Editing a minibinder against a DUF7736 domain-containing protein

The target was a DUF7736 domain-containing protein, possibly just one domain of it. Its binding site spanned helices and loops, mixing hydrophobic side chains with polar and charged ones.

Target sequence: MTREEAVKLAESKWYETQTAEEIVAFQLYEERLCMPFPLFHKAVEEALGRPVYTHEFAGVENLRQEFEAMRKGN

Starting minibinder, 87 residues: MSLEEFIDELHEKYRKRVKKVLSELQLKAFDEVAKEIKRLVLEGSEKGGYLSKDQIRKAAEEFAEAFEKRDSERAEKVVKEVEEAAQ

This is the structural model for those sequences.
Amino acid sequence: MTREEAVKLAESKWYETQTAEEIVAFQLYEERLCMPFPLFHKAVEEALGRPVYTHEFAGVENLRQEFEAMRKGN
Amino acid sequence: MSLEEFIDELHEKYRKRVKKVLSELQLKAFDEVAKEIKRLVLEGSEKGGYLSKDQIRKAAEEFAEAFEKRDSERAEKVVKEVEEAAQ
């Protein structure tokens, strides 16, 4: 999505009506940040059920694989 | 130049480089971890921890490389090494 689209989406506060899983299912696969990073970080921790260090976001694909494994395994 | 200014200049130097290849999400995460590294170095210095400017430069370079390669294990290693050295 474009930068302008991401800003507009963030301004809508779309994330306020979503579960942590719904937030992660969208934002973890979107290159442009569409929400405040601290709220996204918290959503990732809630969805994965564990603390997540900020440096783990260097390896976004690892987080995606963990998220997908969780959804499929349970 | 102060230690804080030195760290800030290193962060800005590497930020300009990684911005070219990181997504907006990854760049935001890069900035957040850089703030944590800065905090660890500054707090450690105040408490008698010992990180030379050469160690700080090396950490900044290794940290930037870890993000460029999407290598969270390398990024974690850098943060842990800074944390241990700052104690």

All structures and binding effects here were predicted by a model, and none is an experimental finding.

The binder's second helix ran past the target's Glu31–Leu33 loop, Phe37, Phe40 and Phe57, while its third and fourth helices met the stretch from His55 to Ala58. Each trial edited the best design so far, initially the starting sequence, and was compared with it.

The first trial put leucine in place of Ala29, which sat against the target's Phe37 and Phe57, and phenylalanine in place of Val79, which met the target's His55. The pair was predicted to bind worse, and the model could not place it reliably. Crowding was plausible, since both side chains grew, but neither edit could be blamed individually.

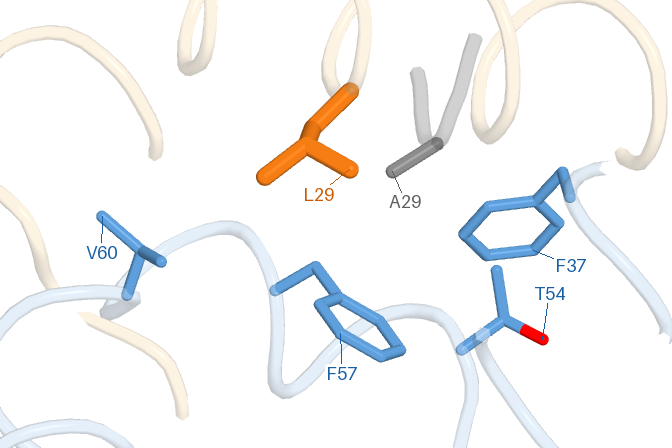
Leucine in place of Ala29 near Phe37, Thr54, Phe57 and Val60, with the old side chain gray, the new one orange and target residues blue. Here and below, any dashes link polar atoms that lie close in one sampled model; the text follows the consensus of the predictions, so the two can differ.

Next came lysine in place of Glu76, a fourth-helix residue resting against the target's His55. The calculation disfavored it and gave no dependable complex. An acidic side chain may suit that histidine better than a positive one.

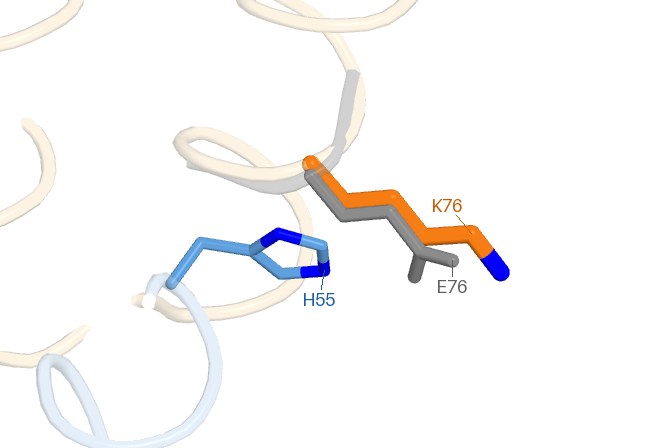
Lysine in place of Glu76, beside the target's His55.

Trial 3 used glutamate in place of Phe67, which contacted the target's Ala58 from the third helix. By the model, this variant was far less likely to bind, and its position was uncertain. A charge probably made a poor substitute for a ring that could cover the alanine and support the binder's own core.

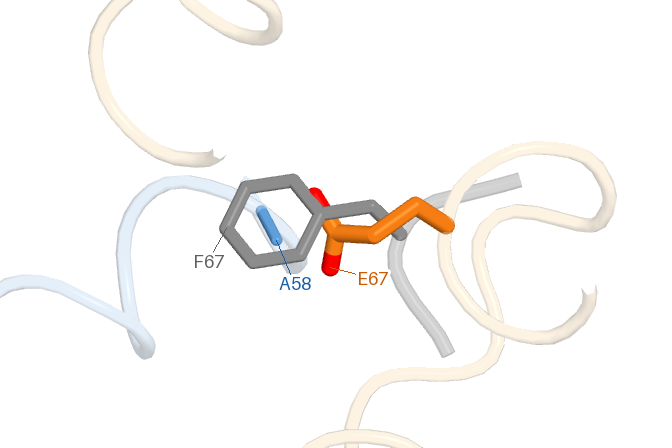
Glutamate in place of Phe67, with the target's Ala58.

Leucine in place of Val79, the neighbor of the target's His55, was then tried alone. Predicted binding stayed about the same, so valine was retained. Leucine only grazed His55, while the binder's Gln26 gained a hydrogen bond to the backbone of the target's Ala58. The position seemed to tolerate a modest change of shape.

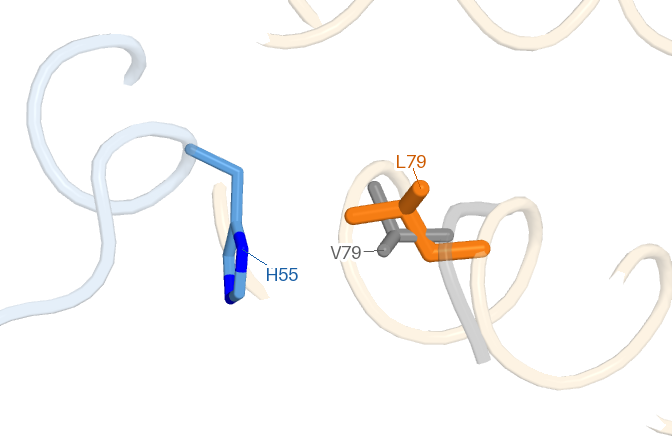
Leucine in place of Val79, next to the target's His55.

Trial 5 put phenylalanine in place of Glu76, again facing the target's His55. This was predicted to bind worse, with no trustworthy arrangement of the chains. Lysine and phenylalanine both removed the carboxylate, which suggested that it mattered here.

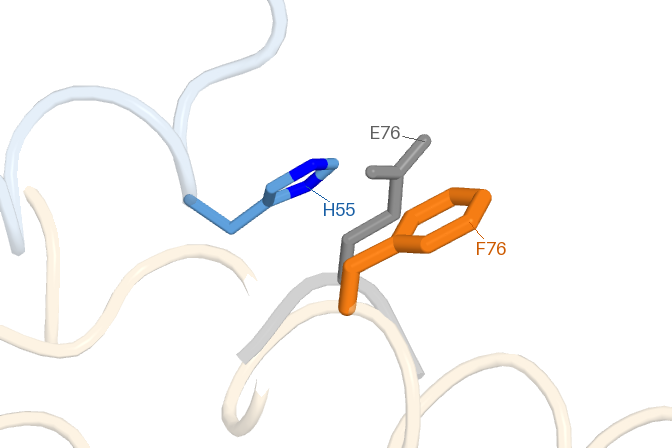
Phenylalanine in place of Glu76, near the target's His55.

Glycine in place of Ala75 removed a fourth-helix methyl group that lightly brushed the target's His55 and Ala58. The model rated binding less likely and did not settle on a placement. Such faint contacts explained little, though glycine may have loosened the helix.

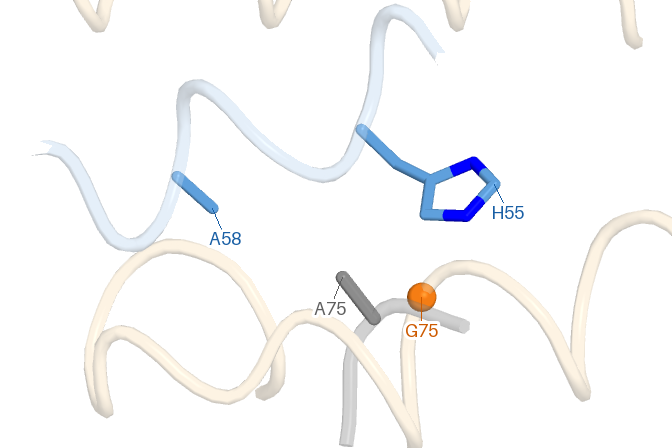
Glycine in place of Ala75, with the target's His55 and Ala58.

Trial 7 combined histidine in place of Ser23, a loop residue touching the target's Glu31, with serine in place of Ala29, against the target's Phe37 and Phe57. The calculation strongly disfavored the pair and yielded no reliable complex. A hydroxyl might be costly between aromatic rings, but the histidine could also have been responsible.

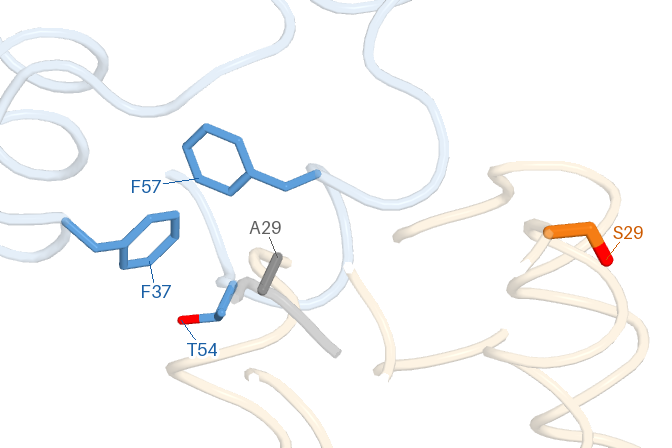
Serine in place of Ala29, laid onto the earlier design's pose, with the target's Phe37, Thr54 and Phe57.

Trial 8 placed histidine in place of Glu24, near the start of the second helix. The glutamate lay against the target's Arg32 and made a backbone-to-backbone hydrogen bond with Glu31. The variant was predicted to bind far better and became the best design so far. His24 kept those contacts, reached the target's Leu33 and hydrogen-bonded to its backbone. The binder's Leu25 also met Leu33, although Lys28 lost touch with the target's Phe37. The compact imidazole probably helped by combining close packing with hydrogen bonding along the loop.

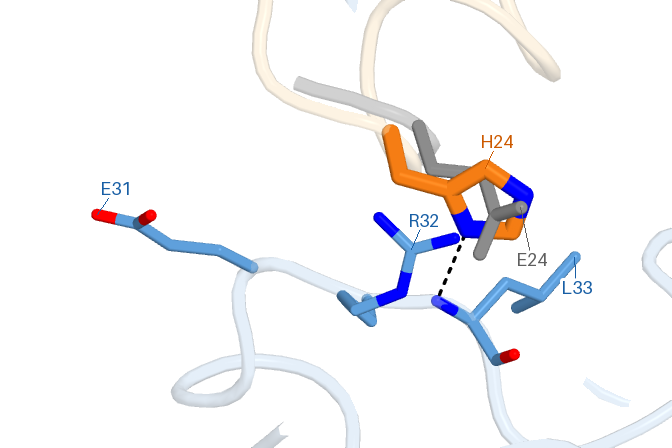
Histidine in place of Glu24, alongside the target's Glu31, Arg32 and Leu33.

With His24 carried forward, trial 9 added tyrosine in place of Gln26, which skimmed the target's Phe57, Ala58 and Val60, and histidine in place of Ala29, against Phe37 and Phe57. Binding was far less likely, by the model, and the docking was uncertain. The rings may have overfilled the space, though their effects could not be separated.

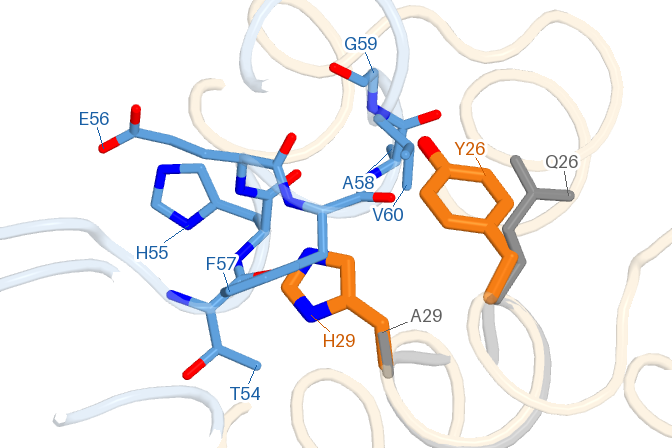
Histidine in place of Ala29 and tyrosine in place of Gln26, laid onto the earlier design's pose, with the target's Thr54 through Val60.

Trial 10 paired proline in place of Ser23, beside the target's Glu31, with methionine in place of Lys28, against the target's Leu33. The calculation favored the pair, and both edits joined His24 in the best design so far. Each new residue kept its predecessor's partner, and the binder's Gln26 now rested against the target's Val60. Proline may have stiffened the entry to the helix, and uncharged methionine may have suited the leucine, but neither was tested alone.

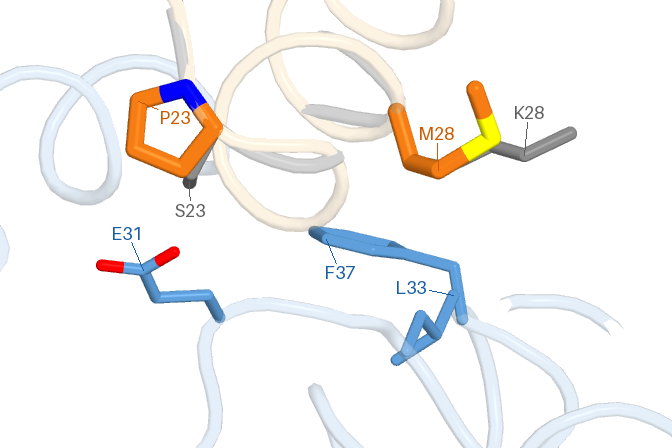
Methionine in place of Lys28 and proline in place of Ser23, with the target's Glu31, Leu33 and Phe37.

Trial 11 introduced lysine in place of His24, which lay along the target's Glu31–Leu33 loop, and glutamate in place of Leu25, which touched Leu33 and Phe40 and had its own backbone hydrogen bond to Glu31. Predicted binding was far worse, with no dependable placement. Either losing the imidazole or pushing a charge into a hydrophobic patch could have accounted for it.

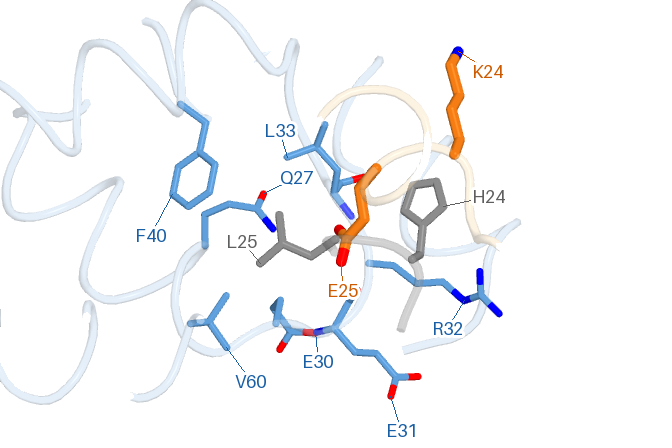
Glutamate in place of Leu25 and lysine in place of His24, with the target's Gln27, Glu30 through Leu33, Phe40 and Val60.

Isoleucine in place of Leu25 changed only the branching of the side chain meeting the target's Leu33 and Phe40. The model found this less likely to bind. Ile25 kept the backbone bond and lay against the target's Glu31, Arg32 and Leu33, but missed Phe40. Leucine's shape apparently reached that ring better.

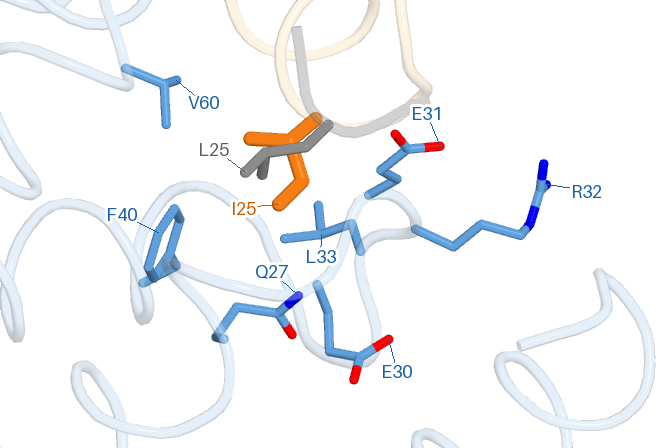
Isoleucine in place of Leu25, with the target's Gln27, Glu30 through Leu33, Phe40 and Val60.

Trial 13 put aspartate in place of His24, which touched the target's Arg32 and Leu33 and bonded to the backbones of Glu31 and Leu33. It was heavily disfavored by the calculation. Asp24 formed a salt bridge with Arg32 but lost those backbone bonds and the Leu33 contact. The binder's Leu25 gave up Leu33 and gained Phe37, and its Glu32 met the target's Thr54. Charge pairing seemingly could not replace a close fit to the loop.

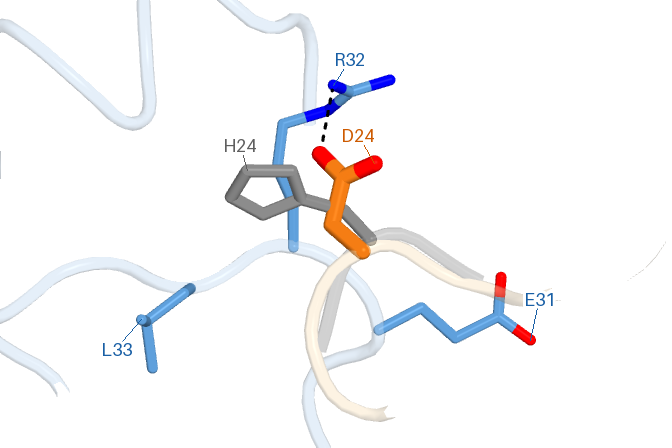
Aspartate in place of His24, with the target's Glu31, Arg32 and Leu33.

Glutamate in place of Ala66 altered a third-helix position with no consistent target contact. The variant was predicted to bind far worse and could not be positioned reliably. The contacts did not explain this, although the binder's own packing may have been disturbed.

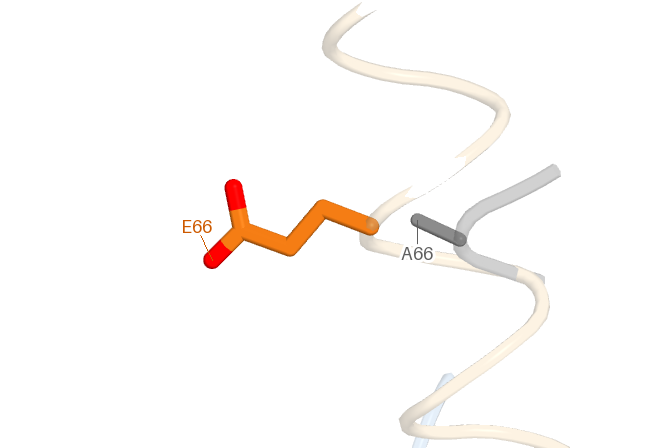
Glutamate in place of Ala66, laid onto the earlier design's pose, with no target residue close enough to draw.

Trial 15 tried tryptophan in place of His24, against the target's Glu31–Leu33 loop. By the model, binding became far less likely, and no convincing complex emerged. The larger indole probably could not reproduce histidine's fit and hydrogen-bond geometry.

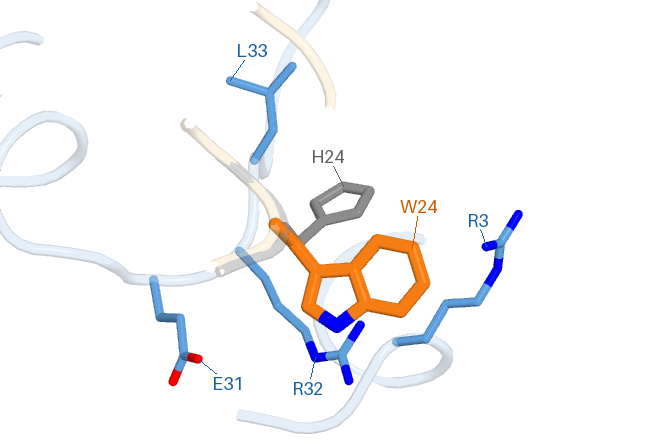
Tryptophan in place of His24, with the target's Arg3, Glu31, Arg32 and Leu33.

Asparagine in place of Leu25 put an amide where leucine had met the target's Leu33 and Phe40. The calculation disfavored it. Asn25 touched Glu31, kept the backbone bond to it and added a hydrogen bond to the backbone of the target's Glu30, but lost both hydrophobic partners. The binder's Gln26 left Val60 and bonded to the backbones of the target's Phe57 and Ala58. As with isoleucine, new contacts apparently did not make up for losing Phe40.

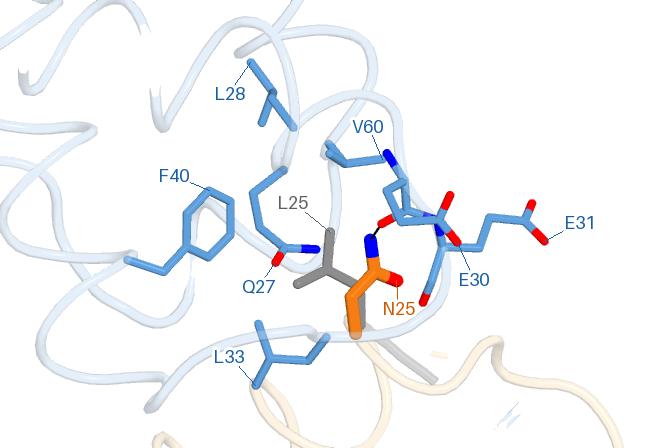
Asparagine in place of Leu25, with the target's Gln27, Leu28, Glu30, Glu31, Leu33, Phe40 and Val60.

Trial 17 used leucine in place of Ala75, which had only glancing contact with the target's His55 and Ala58. The result was predicted to bind worse. Leu75 pressed against His55 and the binder's Glu36 hydrogen-bonded to the target's Thr54, but the binder's Ser72 lost the target's Glu56. Taken with the glycine result, this suggested that alanine was enough to support the helix without shifting its neighbors.

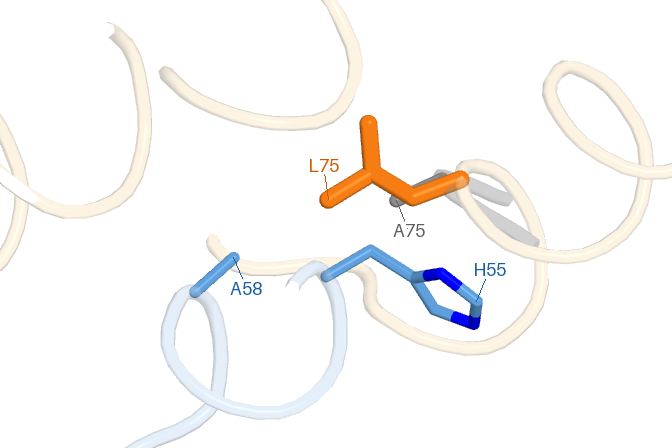
Leucine in place of Ala75, with the target's His55 and Ala58.

The best design overall came from trial 10, with proline in place of Ser23, histidine in place of Glu24 and methionine in place of Lys28. It was predicted to bind far better than the start, and the model was confident of its interface.

Final sequence: MSLEEFIDELHEKYRKRVKKVLPHLQLMAFDEVAKEIKRLVLEGSEKGGYLSKDQIRKAAEEFAEAFEKRDSERAEKVVKEVEEAAQ

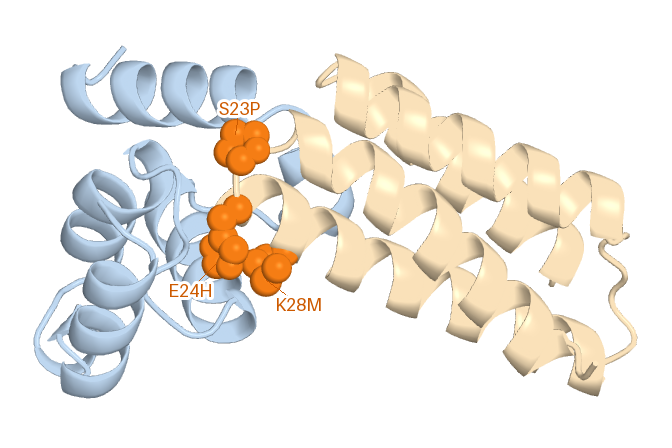
The final complex, with the target pale blue, the binder pale orange and side chains that differ from the start shown as orange spheres.

For this target, the predictions favored a close fit between the start of the binder's second helix and the target's Glu31–Leu33 loop. That meant histidine at binder position 24, bonding to the loop's backbone, and leucine at 25, reaching Leu33 and Phe40. Pro23 and Met28 were favored as a pair. Small Ala29 against the target's Phe37 and Phe57 looked worth keeping, although it was only ever changed alongside other edits. Around the target's His55 and Ala58, the calculation preferred aromatic Phe67, small Ala75 and acidic Glu76 on the binder, with valine or leucine at 79.

The predictions argued against acidic or oversized side chains at binder position 24, isoleucine or asparagine at 25, glutamate at 66 or 67, glycine or leucine at 75, and lysine or phenylalanine at 76. Extra hydrogen bonds or a salt bridge did not improve predicted binding when they came at the cost of the fit against the target's Leu33 or Phe40.